# Reshaping an antibody interface with a DUF2513 protein

Our target is a DUF2513 domain-containing protein from Spirochaetota: MSIEQHTLDSEFELMLDHLALRSKSPKFDIRDIEQELHHLLVYQGQDWVGRGEIKNAEIQGHVYAYQVFLKRWKDKHPENGTS

Our starting binder is an antibody Fv: VH: QVQLVQSGAEVKKPGASVKVSCKASGYTFTDSTMHWVRQAPGQGLEWIGYILPYAGNVYYNQKFKNRVTMTRDTSTSTAYMELSRLRSEDTAVYYCARGDIGSLDSPSGMDIWGQGTTLTVSS VL: DIQMTQSPSSLSASVGDRVTITCKASQSDSPYLSEYLNWYQQKPGKAPKLLIYAASYLASGVPSRFSGSGSGTDFTLTISPVQAEDFATYYCQQRDGTTFTFGAGTKLELK

Modelled complex:
């Protein structure tokens, strides 16, 4: 397994666990997660400094974590996701 | 209803290998991690490693890196741990344990454990 | 790697007592240490059971006499009041990246 794939998988797991824990806060707002994912996708599309394969794998892991979290959230809260 | 059922006790000689199985039921096998943890007689818990069943990626405690192999079969929801070049110090109970990957309903941590598999390594 | 120092290694208590068990990480380079600090109970001949996750959250079915607290590198498990079924060995556990580490355990014995 490449170091890039290892980085992606570990960053994915860590971020997904973090988002799940964060969602248990009384102040949690799913709209913050959607906005953060948007910012991550914009950042991922920019390669201003040539971030390298390791940093790109980290970002991809985070993007996947946000996407999986949002899907799980919407499946569990259909009234919030059906508008 | 969520449970992990492990293979039976093993008796091995030094230098041999052992492969322990852990069959999961009652949940989606690929949505979580599977850890292996051992406990020598009278001793504490020692983490060996985990596998991510979706992709098959493995992460080992460095102590075991050269002797342990973790695999899984997603079609049977079964995880495997193989330990090679066995020594008497490897005598222990070996547990599989489910870890969570960001579930909204489950606690983080190793929340479901197998019954344990006793390995005895003696000459 | 992070080492976990758990203390005391054993203690004696009576039913009704308040008991505190501590767990210290050797360093706190991870911003998520408290999010990955868990406590387990193990009775002889049985698999461990998750008690506390993320330092302070009770696992399902765990009585409220168990509580967890702490941050940074210092964490505690408190049992108050101790009941007869609580005599067991307790382990803390943390995650740093993809590495998981258990404390050495604390055996709680009837006085």
């Amino acid at each position: 397994m490449s170091i890039e794939q290892h980085t992606l998988d570990s960053e994915f797991e860590l971020m997904l666990d973090h988002l799940a824990l964060r969602s248990k806060s009384p102040k949690f707002d799913i709209r913050d997660i959607e906005q953060e994912l948007h910012h991550l996708l914009v950042y991922q599309g920019q390669d201003w400094v040539g971030r390298g394969e390791i940093k790109n794998a980290e970002i991809q892991g985070h993007v996947y974590a946000y996407q999986v979290f949002l899907k799980r959230w919407k499946d569990k809260h259909p009234e919030n996701g059906t508008s | 209803q969520v449970q992990l059922v492990q293979s039976g006790a093993e008796v091995k000689k030094p230098g041999a290998s052992v492969k322990v199985s852990c069959k999961a039921s009652g949940y989606t096998f690929t949505d979580s991690t599977m850890h292996w943890v051992r406990q020598a007689p009278g001793q504490g818990l020692e983490w060996i490693g985990y596998i991510l069943p979706y992709a098959g990626n493995v992460y080992y405690n460095q102590k075991f890196k050269n002797r342990v192999t973790m695999t899984r079969d997603t079609s049977t929801s079964t995880a495997y741990m193989e330990l090679s070049r066995l020594r008497s110090e490897d005598t222990a109970v070996y547990y599989c344990a489910r870890g969570d990957i960001g579930s909204l309903d489950s606690p983080s941590g190793m929340d479901i454990w197998g019954q344990g598999t006793t390995l005895t390594v003696s000459s | 790697d992070i080492q976990m120092t758990q203390s005391p290694s054993s203690l004696s208590a009576s039913v009704g007592d308040r008991v505190t068990i501590t767990c210290k990480a050797s360093q706190s380079d991870s911003p998520y240490l408290s999010e990955y600090l868990n406590w387990y109970q193990q009775k002889p001949g049985k698999a461990p059971k998750l008690l506390i996750y993320a330092a302070s959250y009770l696992a399902s079915g765990v009585p409220s006499r168990f509580s967890g607290s702490g941050s940074g590198t210092d964490f505690t498990l408190t049992i108050s009041p101790v009941q007869a079924e609580d005599f067991a060995t307790y382990y803390c556990q943390q995650r740093d990246g993809t590495t998981f580490t258990f404390g050495a355990g604390t055996k709680l014995e009837l006085k």

The site is mostly helical. The heavy chain meets the target's N-terminus, its acidic Asp9, Glu13 and Asp17, and an aromatic and basic patch of Phe69, Arg72, Trp73 and Lys76. The light chain covers the target around Leu14, His18 and Leu21. Numbering runs sequentially along each chain.

Every structure and effect we discuss is computed, and none has been confirmed by experiment. Each candidate is built on the best design so far, the template, and compared with it.

## Heavy Asp105→Glu/Ser106→Glu

In CDR-H3, Asp105 forms a salt bridge with target Lys76, while Ser106 grazes target Lys24. Here's the takeaway for this pair: predicted binding deteriorates. The candidate has no reliable pose, so we cannot say whether the longer side chains or the extra charge are responsible.

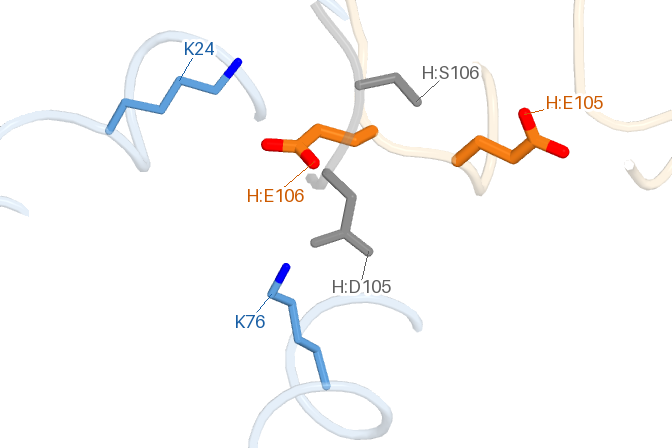
Heavy Asp105→Glu/Ser106→Glu laid onto the template's pose near target Lys24 and Lys76, with old side chains gray, new ones orange and target residues blue. Only one of the repeated predictions is pictured each time, with dashes for its possible hydrogen bonds; the text follows the consensus of the predictions, so the two can differ.

## Heavy Tyr50→Lys/Asn57→Trp

In CDR-H2, Tyr50 rests against target Glu13 and hydrogen-bonds to it. Heavy Asn57 touches target Met1 and hydrogen-bonds to target Asp9. This candidate's modelled binding parallels the template's, so the template stays.

The lysine makes a salt bridge with Glu13, and the tryptophan spreads over target Met1, Gln5, His6 and Asp9. These gains may simply offset the lost hydrogen bond to Asp9 and some lost packing.

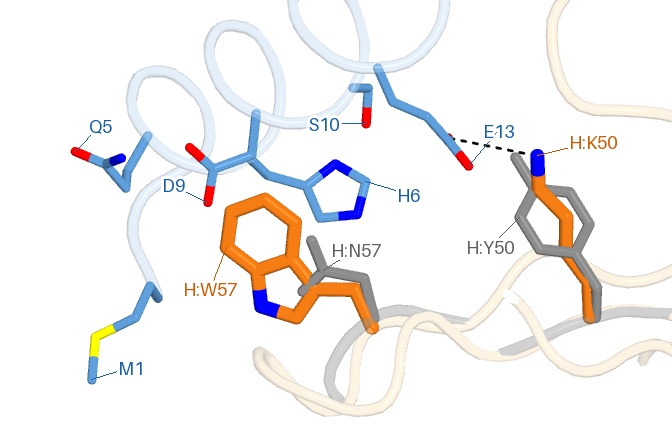
Heavy Tyr50→Lys/Asn57→Trp near target Met1, Gln5, His6, Asp9 and Glu13, with the template laid onto the new pose.

## Heavy Tyr59→Ser/light Ala54→Phe

Heavy Tyr59 lies across target Met1, His6 and Asp9, and light Ala54 sits against target Leu21. The predicted binding call for this pair is a loss. No dependable pose emerges, and removing one ring or crowding in another could each be at fault.

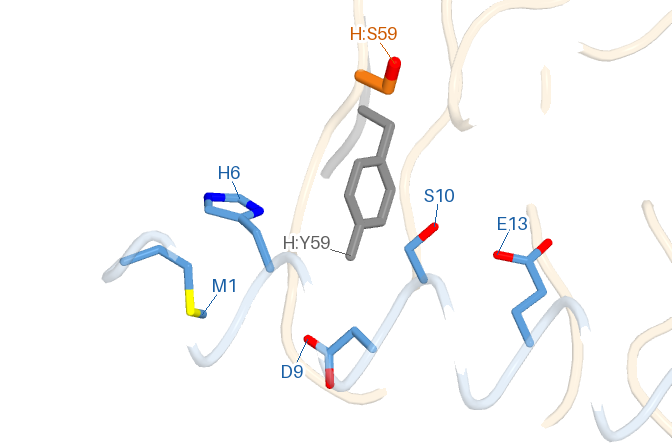
Heavy Tyr59→Ser with target Met1, His6, Asp9, Ser10 and Glu13.

## Heavy Tyr59→Asp

Now the same ring, covering the target's N-terminal stretch, gives way to a short acid. In summary, expected binding moves downward. The new contacts are uncertain, but aspartate offers less surface and may repel target Asp9.

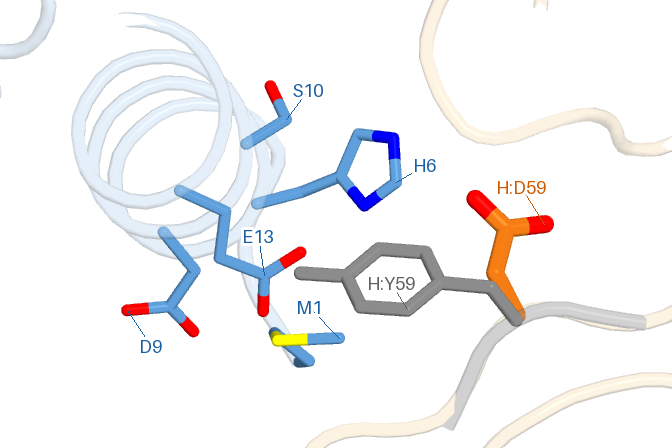
Heavy Tyr59→Asp laid onto the template's pose near target Met1, His6 and Asp9.

## Heavy Val58→Trp/Asp105→Gln

Heavy Val58 only brushes target Met1, while heavy Asp105 pairs with target Lys76. The takeaway here is that computed binding deteriorates, and the placement is unresolved. Glutamine cannot keep the salt bridge and tryptophan adds considerable bulk, but we cannot separate their effects.

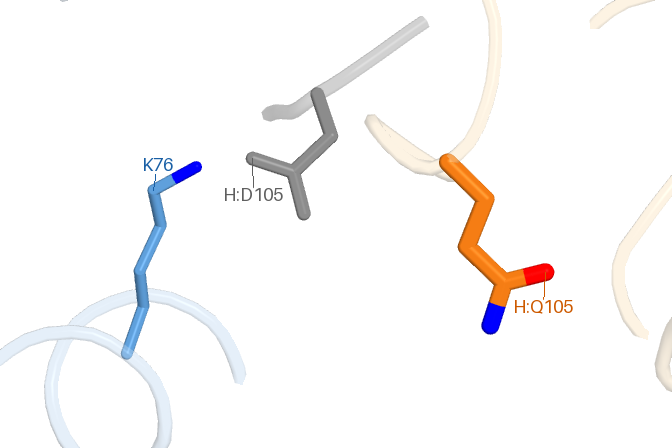
Heavy Asp105→Gln laid onto the template's pose beside target Lys76.

## Heavy Gly102→Ile/Ser103→Met

The backbone of heavy Gly102 hydrogen-bonds to target Asp17 and Arg72, and heavy Ser103 skims target Ala20, Lys24 and Arg72. This candidate's predicted binding underperforms the template's. With no trustworthy pose, we can only suspect that the loop needs glycine's small size or flexibility, though methionine may share the blame.

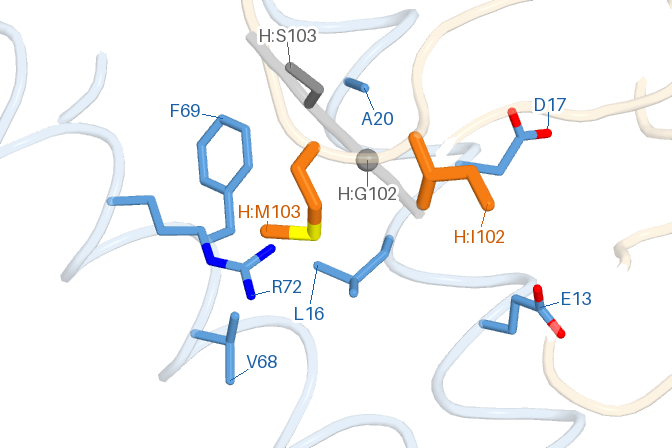
Heavy Gly102→Ile/Ser103→Met with target Leu16, Asp17, Ala20, Phe69 and Arg72.

## Heavy Tyr59→Ser

Here serine alone replaces the ring lying over target Met1, His6 and Asp9. The call on modelled binding is a loss, with the pose unsettled. So serine is unfavorable even without light Phe54. Because it is neutral, lost packing is a likelier common explanation for serine and aspartate than charge.

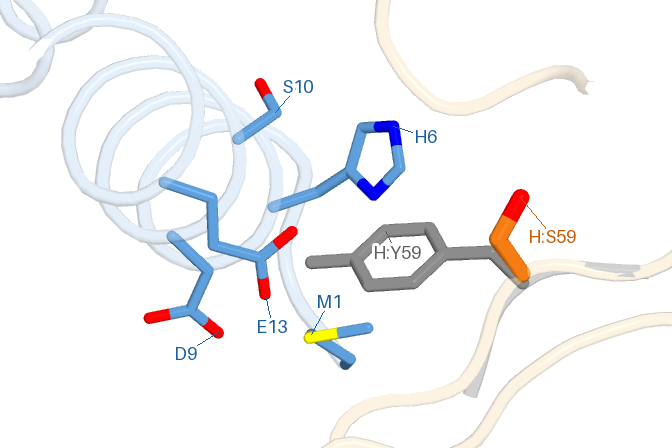
Heavy Tyr59→Ser laid onto the template's pose near target Met1, His6 and Asp9.

## Heavy Ala55→Asn

Ala55, in CDR-H2, makes no consistent contact with the target. To sum up this replacement, predicted binding moves upward, and heavy Asn55 joins the template.

The asparagine just reaches target Asp9. An amide can donate a hydrogen bond to a carboxylate, which may help, although so faint a contact does not fully explain the gain.

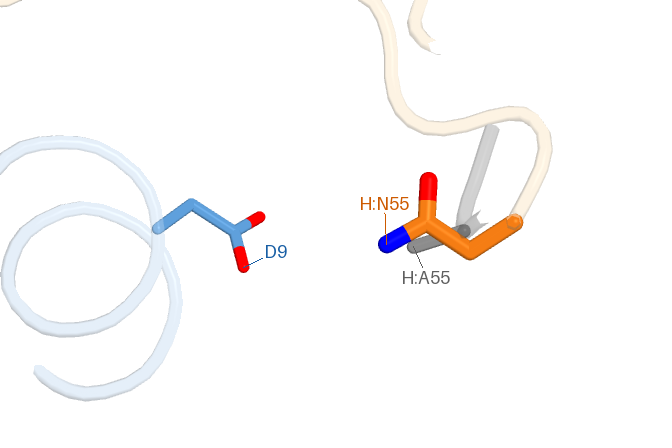
Heavy Ala55→Asn beside target Asp9.

## Light Pro31→Tyr/Tyr32→Arg

In CDR-L1, Pro31 has no lasting target contact, and Tyr32 leans on target His18. Our takeaway is that expected binding holds steady, and neither replacement is kept.

The new tyrosine grazes target Glu11, the arginine finds no regular partner, and light Tyr36 loses its packing against target Asp17. The ring on His18 therefore seems dispensable.

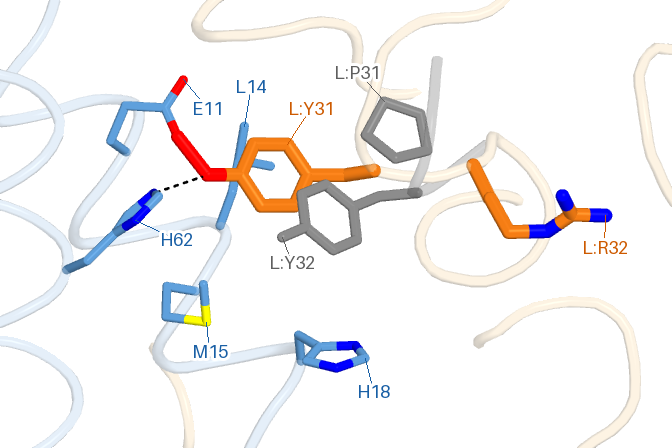
Light Pro31→Tyr/Tyr32→Arg with target Glu11, Leu14, Met15 and His18.

## Heavy Asn57→Tyr/Ser103→Thr

Heavy Asn57 touches target Met1 and hydrogen-bonds to target Asp9, while heavy Ser103 lightly meets target Ala20 and Arg72. In computed binding, this candidate falls far below the template, and it cannot be placed reliably.

Losing the amide or branching the side chain at heavy 103 could matter. Tryptophan was tolerated at heavy 57 alongside Lys50, so ring size alone is an unlikely explanation.

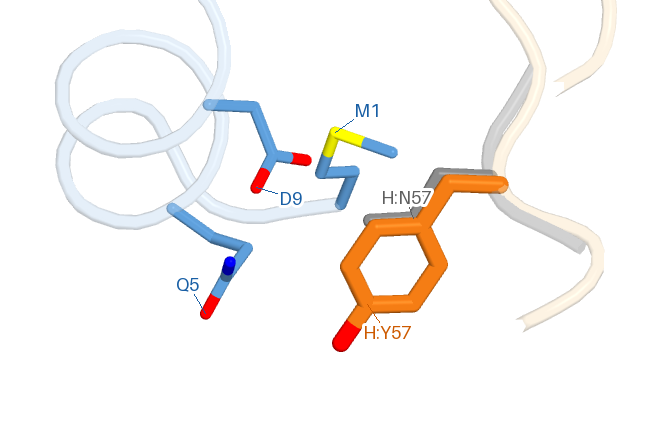
Heavy Asn57→Tyr laid onto the template's pose near target Met1, Gln5 and Asp9.

## Heavy Gly102→Trp/Leu104→Met

Heavy Gly102 makes backbone hydrogen bonds to target Asp17 and Arg72. Heavy Leu104 nestles among target Ala20, Phe69, Arg72, Trp73 and Lys76. The predicted binding call is a large loss, without a credible pose. Crowding at heavy 102 would fit both tryptophan and the earlier isoleucine, but each came with another replacement.

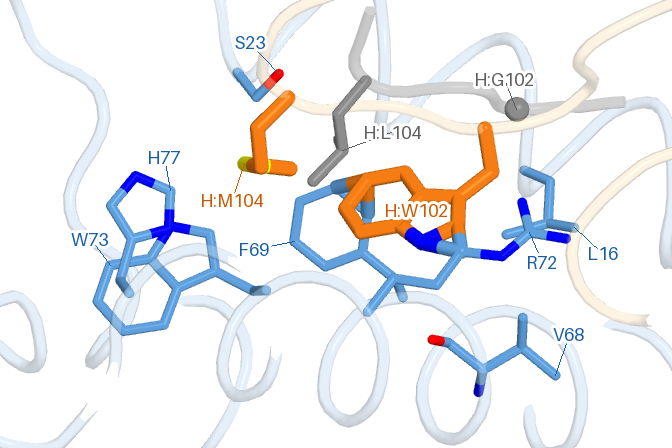
Heavy Gly102→Trp/Leu104→Met with target Leu16, Phe69, Arg72 and Trp73.

## Heavy Tyr59→Met

In the current template, heavy Tyr59 covers target Met1, His6 and Asp9 and also hydrogen-bonds to that aspartate. In short, modelled binding heads sharply downward.

The new contacts are unresolved. Still, a flexible hydrophobic side chain falls short, as serine and aspartate do, suggesting that this surface favors tyrosine's flat ring and hydroxyl.

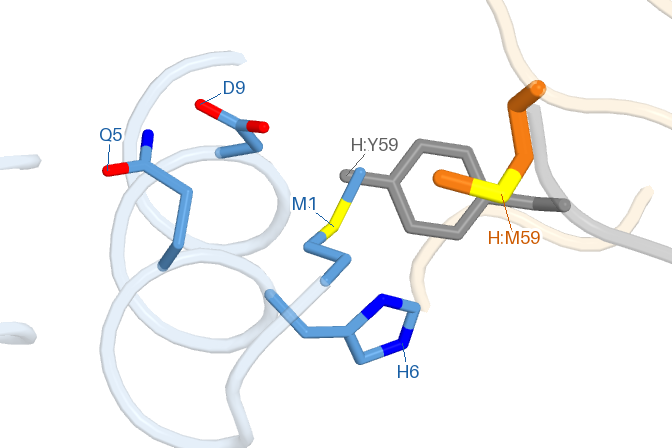
Heavy Tyr59→Met with target Met1, Gln5, His6 and Asp9.

## Heavy Leu104→Ile

An isomer now replaces the leucine held among target Ala20, Phe69, Arg72, Trp73 and Lys76. The takeaway for isoleucine is that predicted binding deteriorates.

It keeps target Phe69, Arg72 and Trp73 but lets go of Ala20 and Lys76. A backbone hydrogen bond to target Lys24 appears, as does packing of heavy Asp105 on target Lys76 and light Tyr53 on Lys24. Despite these additions, branching close to the backbone probably fits the patch less well.

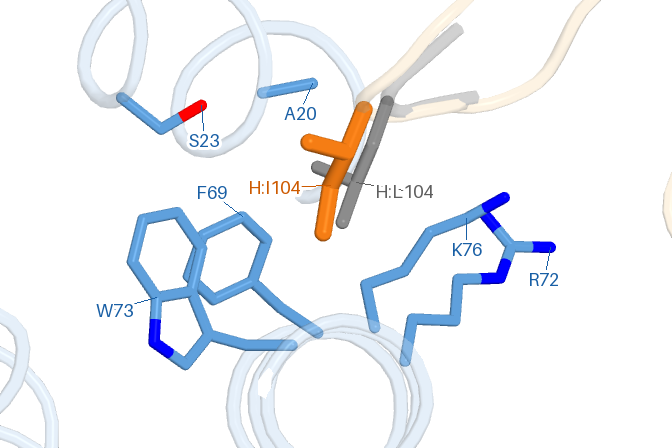
Heavy Leu104→Ile with target Ala20, Phe69, Arg72, Trp73 and Lys76.

## Light Tyr32→Arg/Ser34→Asp

Light Tyr32 rests on target His18, and light Ser34 has no persistent target contact. This candidate's expected binding outperforms the template's, and both replacements carry forward.

This time the arginine lies against His18, while the aspartate finds no steady target partner and light Tyr36 loses its packing on target Asp17. These contacts do not explain the gain. The opposite charges might organize the loop, but neither replacement is tested alone.

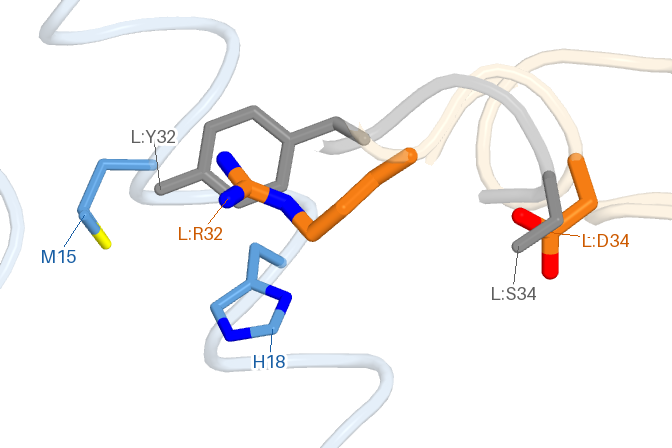
Light Tyr32→Arg/Ser34→Asp with target Met15 and His18.

## Heavy Tyr54→Trp/Leu104→Phe

Heavy Tyr54 has no stable hold on the target, while heavy Leu104 occupies the patch around target Phe69 and Trp73. Summing up this pair, predicted binding moves strongly upward, and both are kept.

The tryptophan reaches target Phe12. The phenylalanine lies against target Phe69, Arg72, Trp73 and Lys76, with a backbone hydrogen bond to target Lys24. Heavy Asp31 takes over from heavy Gly102 in making a backbone hydrogen bond to Arg72, and heavy Asp105 loses its salt bridge. Larger aromatic surfaces plausibly suit both patches, though we cannot divide the credit.

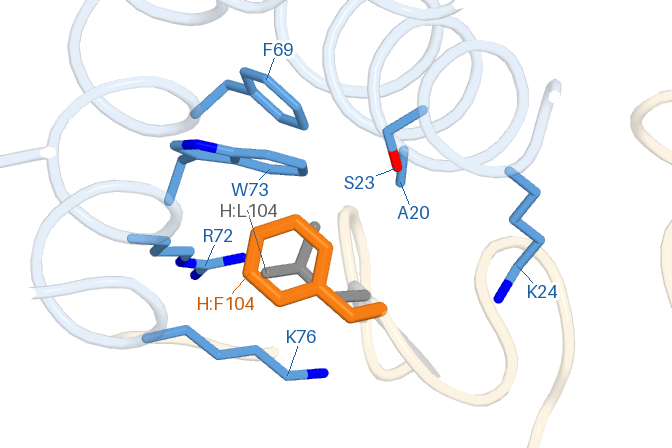
Heavy Leu104→Phe with target Lys24, Phe69, Arg72, Trp73 and Lys76.

## Heavy Tyr54→Trp/Ala55→Asn/Leu104→Phe with light Tyr32→Arg/Ser34→Asp

Together these give our best design, predicted to bind far better than the start: VH: QVQLVQSGAEVKKPGASVKVSCKASGYTFTDSTMHWVRQAPGQGLEWIGYILPWNGNVYYNQKFKNRVTMTRDTSTSTAYMELSRLRSEDTAVYYCARGDIGSFDSPSGMDIWGQGTTLTVSS VL: DIQMTQSPSSLSASVGDRVTITCKASQSDSPRLDEYLNWYQQKPGKAPKLLIYAASYLASGVPSRFSGSGSGTDFTLTISPVQAEDFATYYCQQRDGTTFTFGAGTKLELK

Its interface is modelled with confidence, and heavy Asn55 now hydrogen-bonds to target Asp9.

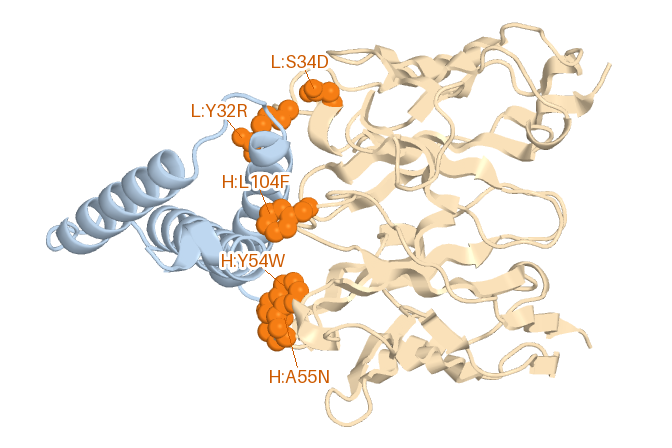
The final complex, with the target pale blue, the binder pale orange and side chains that differ from the start as orange spheres.

So what does this target want? Along its acidic helix, the predictions favor hydrogen-bond donors and positive charge: heavy Asn55, Asn57 and Tyr59 at target Asp9, and heavy Tyr50 and light Arg95 at target Glu13. They favor aromatic rings at heavy 54 and 104 together, facing target Phe12 and the Phe69 and Trp73 patch. Near target His18, they favor light Arg32 when accompanied by light Asp34.

They argue against trading heavy Tyr59 for a small or flexible side chain, and against isoleucine at heavy 104. More tentatively, since the evidence comes from paired replacements, they favor keeping glycine at heavy 102 and aspartate at heavy 105, although the best design does without that aspartate's salt bridge.